An arginine stands out from a largely hydrophobic, helical patch on the target, a SIMPL domain-containing protein from Sphingomonadales. The binder facing it is a 70-residue minibinder. None of these designs has been made or assayed, so all structures and binding effects are computed.

Target sequence: MRLSLGMMLAISSCPAFAQAAAEPAPSIQVVGVGTVSTRPDVANLVYWVTGEGKTADAASAALAAKQKAIADGLAGFLGREARLSSGEISVIETRSPECDGPGTYNGRPRLSEGVCAVSGYVASLQGMVRTGVVEKAATAAGLAARLGARDARVQSFQVGDLADAQRRATAAAISNAEAKAEAMAAGAGVRLGPLLSLNDQSSGSDLVVSGGFQSLASAPPPPPPPVAIEVSPRPIETQGRVLARYAIIR

Starting design: QEFFMTEQQYKDFKEFRDFFNKFFRDYMRKNPKGGGADSEARREMEREYEEEQEYFREVDERAERHFPRR

Modelled complex:
Amino acid sequence: MRLSLGMMLAISSCPAFAQAAAEPAPSIQVVGVGTVSTRPDVANLVYWVTGEGKTADAASAALAAKQKAIADGLAGFLGREARLSSGEISVIETRSPECDGPGTYNGRPRLSEGVCAVSGYVASLQGMVRTGVVEKAATAAGLAARLGARDARVQSFQVGDLADAQRRATAAAISNAEAKAEAMAAGAGVRLGPLLSLNDQSSGSDLVVSGGFQSLASAPPPPPPPVAIEVSPRPIETQGRVLARYAIIR
Amino acid sequence: QEFFMTEQQYKDFKEFRDFFNKFFRDYMRKNPKGGGADSEARREMEREYEEEQEYFREVDERAERHFPRR
């Protein structure tokens, strides 16, 4: 009878559950942590520059002349490996100070006439410099200021090759995990077997340190800008973290 | 104390001074007085150049007293 298949409904499927009770293979699981300390080899500078004129074109031309002088000076001082860039130009109208004074203010329509007539234009932009010459960065900010820049400063220091720092930190984390697992095995009276799994837990790491905030803030008053500026940024720590699981050998 | 510097700091100062002087003199040569647009920018650069000469001279005089040539 082809319903002899009814026996295969058997039902025999039930015994498979008993074997699902088999225990996972014994193992040791550890979190390894590694830290590498790297001196920053990149500095990022920022500055502002403005130009003024009676027309928007004149203000933009004045801005361009100042920006060119600053960029040329910074490129010459820092050398060929400096990467200079800038944001977009912003041009705004200016009016007599009396337009904002006590006799003129909110609550009345403001016409562009009389003391509130457009008196000129100010063009501005932000300049940015990335340089590998970290030791000259603070002096370069001082040079930019002397060339007409406003608010020139070292914005941050960083590690240029973060991938390499991360690789070394991860390698250190793996070595740390192995050492921990060996110690655990020895303490438990067993032997450490092969690595069964390795999970990188360094995700979400924003380990870029903005040392520039503090280095620049501690500088004394700057009439002698080239030699009084501290140029020794703190090392940046890069952390690796792994979850490792090892077999146990009896 | 504030004006006191090491030999390395003075070496770095001289490098900056030499660069600064060359750059500003080249700028003023390329942008002569009364020559063109943006003469206000030229005047500002000349003012900054002259002000820094006073500072450079003061540092050099102090350094010569502190670091004898021989």
């Amino acid at each position: 009878m082809r319903l002899s298949l009814g026996m295969m409904l058997a039902i025999s499927s039930c015994p498979a559950f008993a074997q699902a009770a088999a225990e996972p293979a014994p193992s040791i699981q550890v979190v390894g942590v590694g830290t590498v300390s790297t001196r920053p080899d990149v500095a990022n500078l920022v500055y502002w520059v403005t130009g003024e004129g009676k027309t928007a074109d004149a203000a933009s031309a004045a801005l361009a002349a100042k920006q060119k002088a600053i960029a040329d000076g910074l490129a010459g001082f820092l050398g060929r490996e400096a990467r200079l860039s800038s944001g977009e130009i912003s041009v705004i109208e200016t009016r007599s100070p009396e337009c904002d004074g006590p006799g003129t203010y909110n609550g009345r329509p403001r016409l562009s006439e009389g003391v509130c007539a457009v008196s000129g234009y100010v063009a501005s932009l932000q300049g940015m410099v990335r340089t590998g010459v970290v030791e000259k960065a603070a002096t370069a900010a001082g040079l930019a200021a002397r060339l007409g820049a406003r608010d020139a400063r070292v914005q941050s220091f960083q590690v240029g090759d973060l991938a390499d720092a991360q690789r070394r930190a991860t390698a250190a984390a793996i070595s740390n995990a192995e050492a921990k697992a060996e110690a655990m095995a020895a303490g438990a009276g067993v032997r450490l077997g092969p690595l069964l799994s390795l999970n990188d837990q360094s995700s979400g790491s924003d380990l870029v340190v903005s040392g520039g905030f503090q280095s620049l803030a501690s500088a004394p008053p700057p009439p002698p800008p080239p030699v009084a500026i501290e140029v020794s940024p703190r090392p940046i720590e890069t952390q690796g973290r792994v979850l490792a699981r090892y077999a146990i050998i009896r | 104390q504030e004006f006191f510097m090491t030999e390395q700091q003075y070496k770095d100062f001289k490098e900056f001074r030499d660069f600064f002087n060359k750059f500003f003199r080249d700028y003023m040569r390329k942008n002569p007085k009364g020559g063109g647009a943006d003469s206000e920018a030229r005047r500002e650069m000349e003012r900054e150049y002259e002000e820094e000469q006073e500072y450079f001279r003061e540092v050099d005089e102090r350094a010569e007293r502190h670091f004898p040539r021989r």

That arginine is the target's R146. At the start, the binder's first helix lays F16, F19, F20, F23 and F24 across the patch, which includes the target's G73, G76, F77, L143 and L147. From the binder's second helix, E52 forms a salt bridge with R146.

## Candidate 1: F19K, F24V, D38L

With F19K, F24V and D38L, predicted affinity decreases sharply, and no reliable bound arrangement emerges. In the starting design, F19 covers the target's G73, G76, F77 and L143, F24 meets its L147, and D38 only grazes its A62. A lysine on that nonpolar surface is a plausible cause, although the shorter valine or the new leucine may contribute.

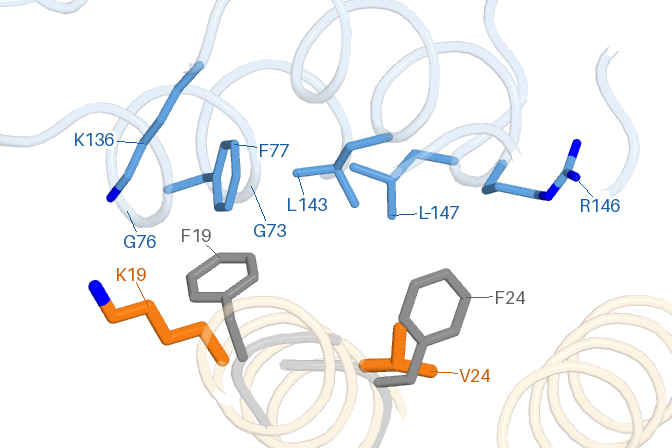
F19K and F24V laid onto the earlier design's pose near the target's G73, G76, F77, L143 and L147, with old side chains gray, new ones orange and target residues blue. The close-ups each come from a single predicted structure, whose polar contacts are dashed; the text goes by what most predictions agree on, which may be fewer bonds.

## Candidate 2: F16L, E44W, E52M

Combining F16L, E44W and E52M is predicted to weaken binding greatly, leaving the binder's position uncertain. Leucine shrinks a side chain that lies against the target's F77, T139, L143 and P226. Methionine cannot keep the salt bridge to the target's R146, and tryptophan adds bulk near its K66. Their effects cannot be separated here.

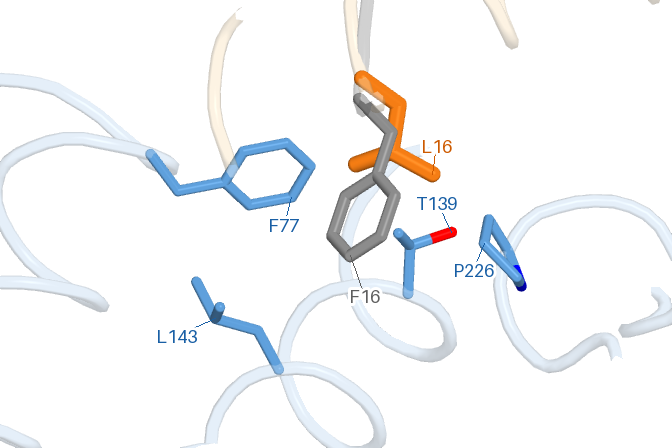
F16L laid onto the earlier design's pose, with the target's F77, T139, L143 and P226.

## Candidate 3: P32A

P32A alone brings a large decrease in predicted affinity, with no dependable placement on the target. P32 lies in the loop between the binder's helices and makes no lasting target contact, so contacts do not explain this. Proline restricts the backbone and may help hold the helices in register.

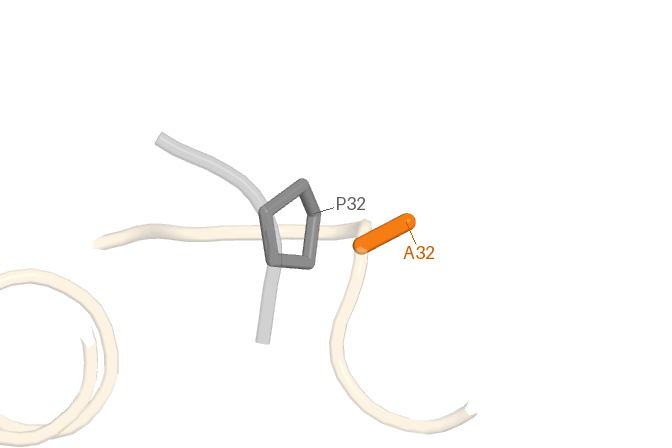
P32A, with no target residue close enough to be drawn.

## Candidate 4: F23V, D38L, E48R

Predicted affinity falls steeply with F23V, D38L and E48R, and the complex cannot be modelled with confidence. F23 spans the target's D72, G73 and L147, a stretch that valine is probably too short to cover. Arginine at 48 would also bring positive charge near the target's R146, while D38L alters only a marginal contact. None is tested alone.

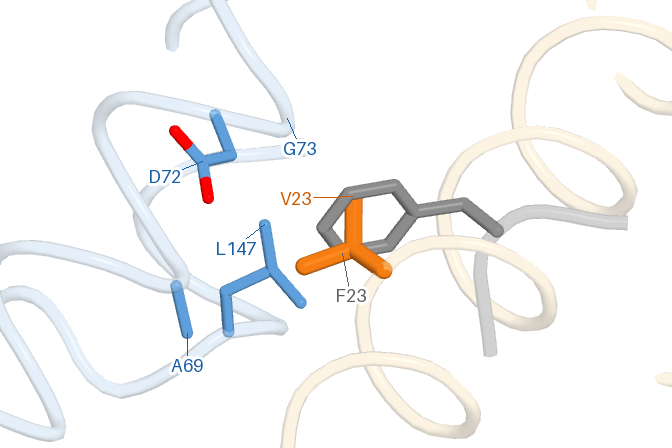
F23V beside the target's A69, D72, G73 and L147.

## Candidate 5: Y27F, E48N, Y55E

Together, Y27F, E48N and Y55E are predicted to strengthen binding greatly. All three are carried forward in what becomes the best design so far.

Y27 only brushes the target's A69, whereas F27, lacking the hydroxyl, rests against both K68 and A69. Y55 skims the target's P225, P226 and V227, while E55 lies against P225 and forms a salt bridge with R146. N48 stays at the fringe, near the target's R146 and G148.

The binder also shifts. F16 gains the target's R146 and F20 gains its L143 and L147, while F19 leaves G73, and F24 and M45 leave L147. Closer seating of the rings and the new charge pair could both help, but no single mutation can take the credit.

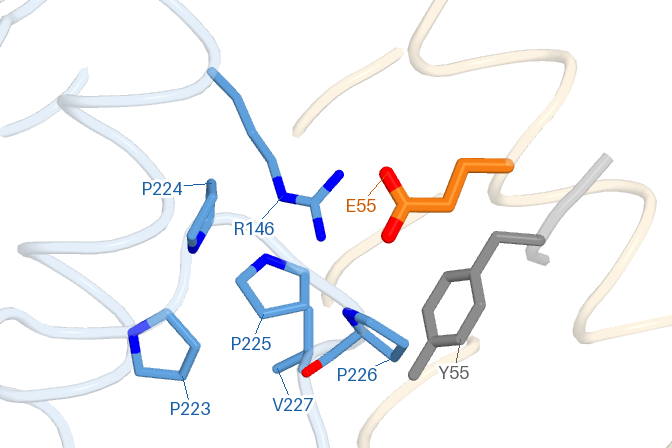
Y55E with the target's R146 and the stretch from P223 to V227.

## Candidate 6: F19L, F23V, N31W

The set F19L, F23V and N31W lowers predicted affinity drastically and yields no trustworthy complex. It removes the ring on the target's G76, F77 and L143 and the ring on its D72, G73 and L147. Glycines leave flat spots on a helix that aromatic faces cover well, so hydrophobicity alone may not suffice. The bulky tryptophan, in the loop near the target's K68, could also interfere.

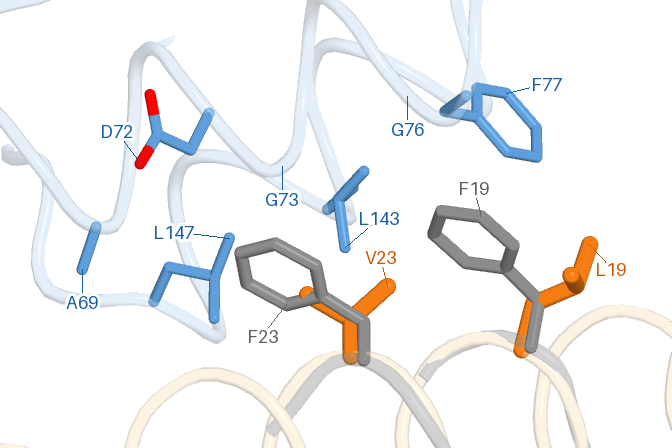
F23V and F19L laid onto the earlier design's pose, with the target's D72, G73, G76, F77, L143 and L147.

## Candidate 7: M5A, E44R, E52R

M5A, E44R and E52R are predicted to weaken binding severely, with no clear bound position. In the best design so far, E44 pairs with the target's K66 and E52 with its R146. Arginines would turn both attractions into repulsions, a likelier explanation than the loss of M5, which has no stable target contact.

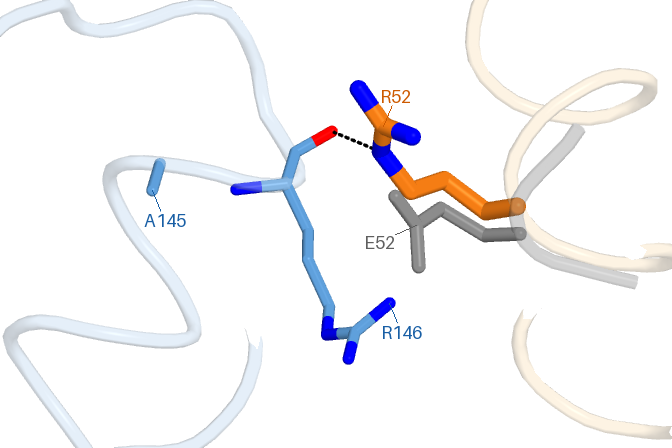
E52R next to the target's A145 and R146.

## Candidate 8: E52S

Predicted affinity increases with E52S, which is carried forward into the new best design so far. Serine trades the salt bridge with the target's R146 for a hydrogen bond and still sits against it. Since the binder's E55 already offers R146 a negative charge, a small polar neighbor may fit better than a second long acid.

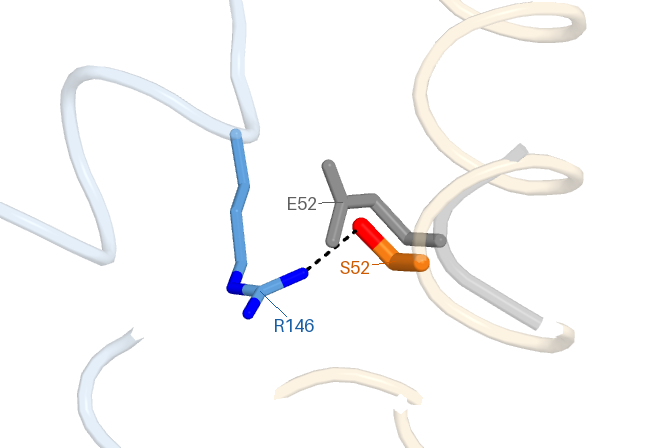
E52S with the target's R146.

## Candidate 9: F20L

F20L is predicted to weaken binding, though the loss is moderate. Leucine reaches the same target residues as phenylalanine: L143, R146 and L147. Elsewhere, F24 and N48 gain contacts, but F27 loses the target's K68, A41 its A62, and S52 its packing against R146. The larger ring may help seat the rest of the interface.

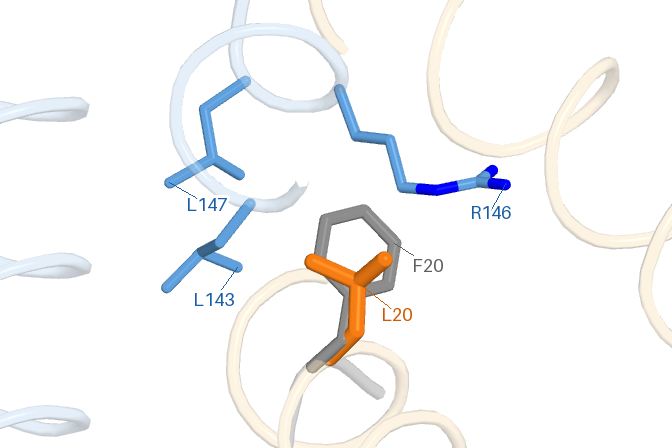
F20L among the target's L143, R146 and L147.

## Candidate 10: E55Q

E55Q leaves predicted affinity essentially unchanged and is not kept. Glutamine replaces the salt bridge to the target's R146 with a hydrogen bond. Meanwhile, V59 picks up the target's P225, and S52 no longer packs against R146. A polar partner at 55 appears sufficient, even without a charge.

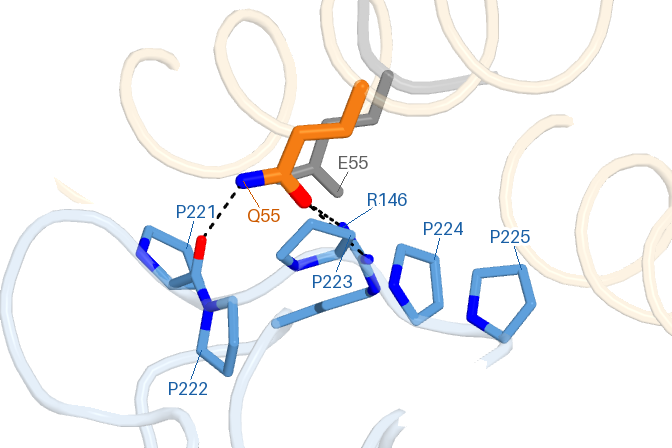
E55Q near the target's R146 and the prolines P221 to P225.

## Candidate 11: F27W, E44K, F56Y

A large drop in predicted affinity follows F27W, E44K and F56Y. W27 keeps the target's A69 but loses K68. K44 puts a positive charge beside the target's K66, where E44 had a salt bridge, while Y56 stays against R146 as F56 did. Despite some new contacts, F20 loses the target's L143, and A41 loses its A62 and K66. Repulsion and a poorer fit at 27 are both plausible causes.

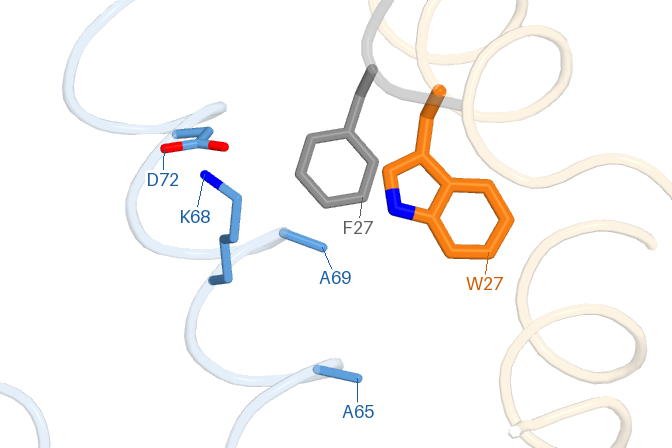
F27W with the target's A65, K68, A69 and D72.

## Candidate 12: F19Q

On its own, F19Q is predicted to weaken binding greatly, and the binder finds no convincing placement. A flexible polar amide replaces the ring covering the target's G76, F77 and L143. This suggests that the patch needs broad nonpolar cover, consistent with the candidates that carry lysine or leucine here.

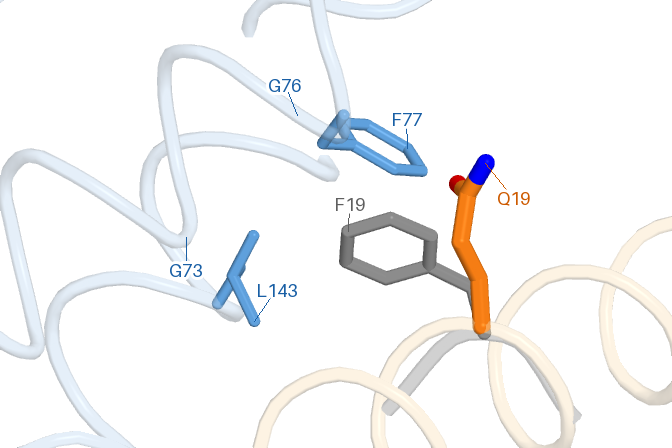
F19Q laid onto the earlier design's pose, with the target's G73, G76, F77 and L143.

## Candidate 13: F16M, N48Q, F56P

Predicted affinity decreases markedly with F16M, N48Q and F56P. M16 keeps the target's F77, T139, L143 and R146 and adds G142, and Q48 now lies against R146. P56, however, gives up the contact F56 had with R146, and proline may distort the second helix. The binder shifts, gaining a salt bridge from E15 to the target's K136 but losing packing at V227, K68 and A62. Blame cannot be assigned to one mutation.

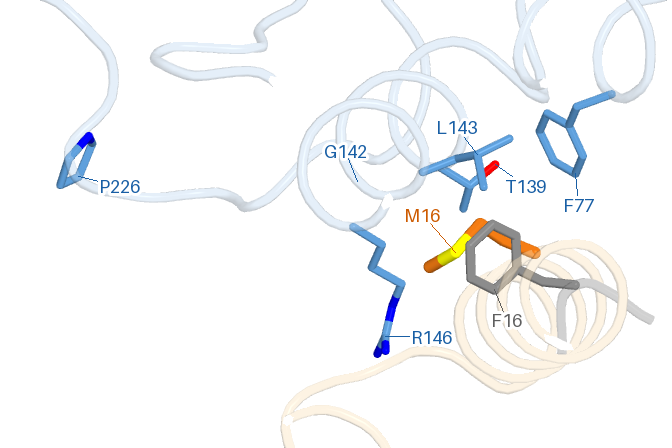
F16M with the target's F77, T139, G142, L143, R146 and P226.

## Candidate 14: F16I

The single mutation F16I causes a steep decrease in predicted affinity. Phenylalanine reaches the target's F77, T139, L143 and R146, whereas isoleucine retains only T139. F27, A41 and S52 also lose packing, and gains at E15, F19 and M45 do not compensate. The short, branched side chain probably underfills the site. The candidates with leucine or methionine here, though altered elsewhere too, fit a preference for the ring.

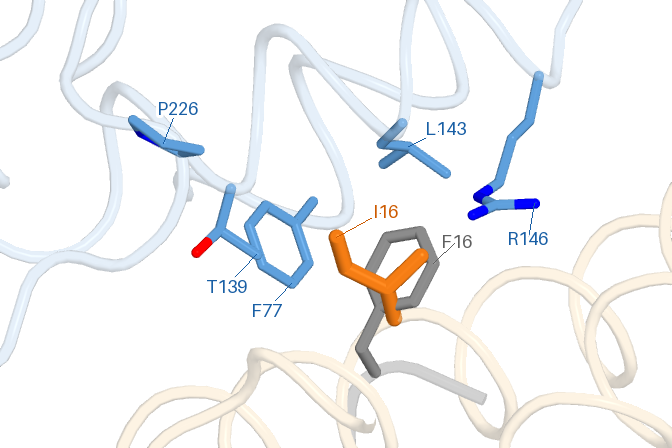
F16I with the target's F77, T139, L143, R146 and P226.

## Candidate 15: F27Y, S52D, E55Y

F27Y, S52D and E55Y together are predicted to weaken binding considerably. Y27 keeps the target's A69 but loses K68, and Y55 abandons R146 for P225 and P226. D52 forms its own salt bridge with R146, yet F20 loses the target's L143 and R146, and A41 loses its A62. Restoring both starting tyrosines may unseat the binder, although aspartate could share the blame.

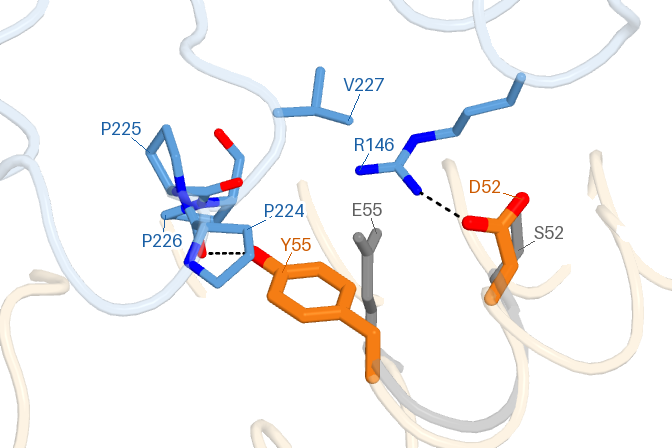
E55Y and S52D with the target's R146 and P224 to V227.

## Candidate 16: Q9A

Predicted affinity holds steady with Q9A, and the mutation is not retained. Q9 only grazes the target's A228 and E230, and alanine still grazes A228. This edge position seems to contribute little.

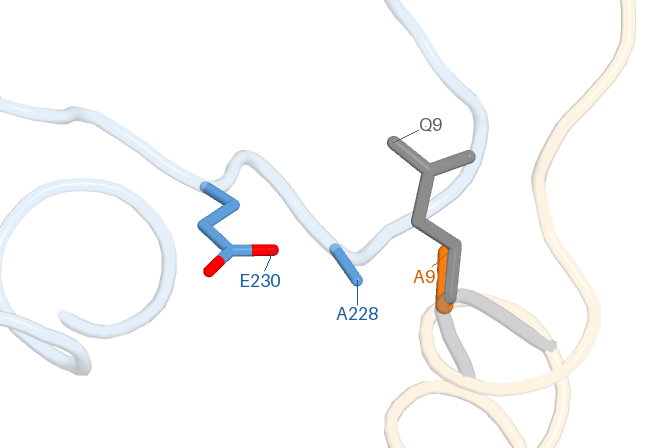
Q9A near the target's A228 and E230.

## What the predictions favor

The best design overall is candidate 8, which carries Y27F, E48N, E52S and Y55E. It is predicted to bind far more strongly than the start, with a confidently modelled interface.

Final design: QEFFMTEQQYKDFKEFRDFFNKFFRDFMRKNPKGGGADSEARREMERNYEESQEEFREVDERAERHFPRR

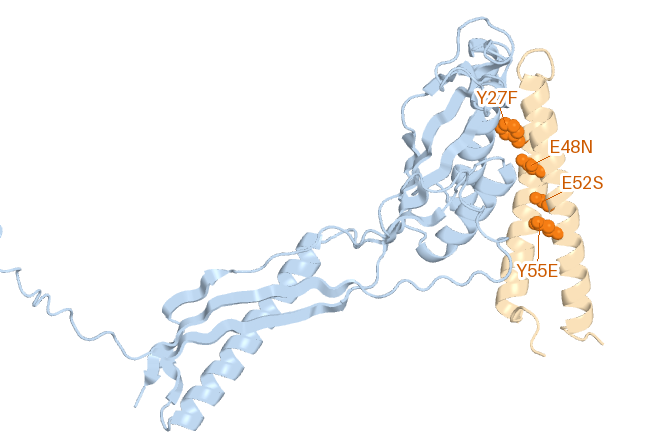
The whole final complex, with the target pale blue, the binder pale orange and side chains that differ from the start as orange spheres.

The predictions favor a row of phenylalanines on the binder's first helix. F16, F19 and F20 surround the target's L143, and each fares worse when replaced alone. F23 covers the target's D72, G73 and L147, and F27 its K68 and A69, though the evidence for these two comes from combined mutations.

On the second helix, the target's R146 is best served by a small hydrogen-bonding serine at 52, glutamate or glutamine at 55, and the ring of F56 alongside. The binder's E44 complements the target's K66, while position 9 tolerates alanine.

The predictions argue against smaller or polar replacements in the aromatic row and against changing the loop's P32 to alanine. Less directly, they disfavor positive charges facing the target's K66 or R146, tyrosine or tryptophan at 27, tyrosine at 55, and proline within the second helix.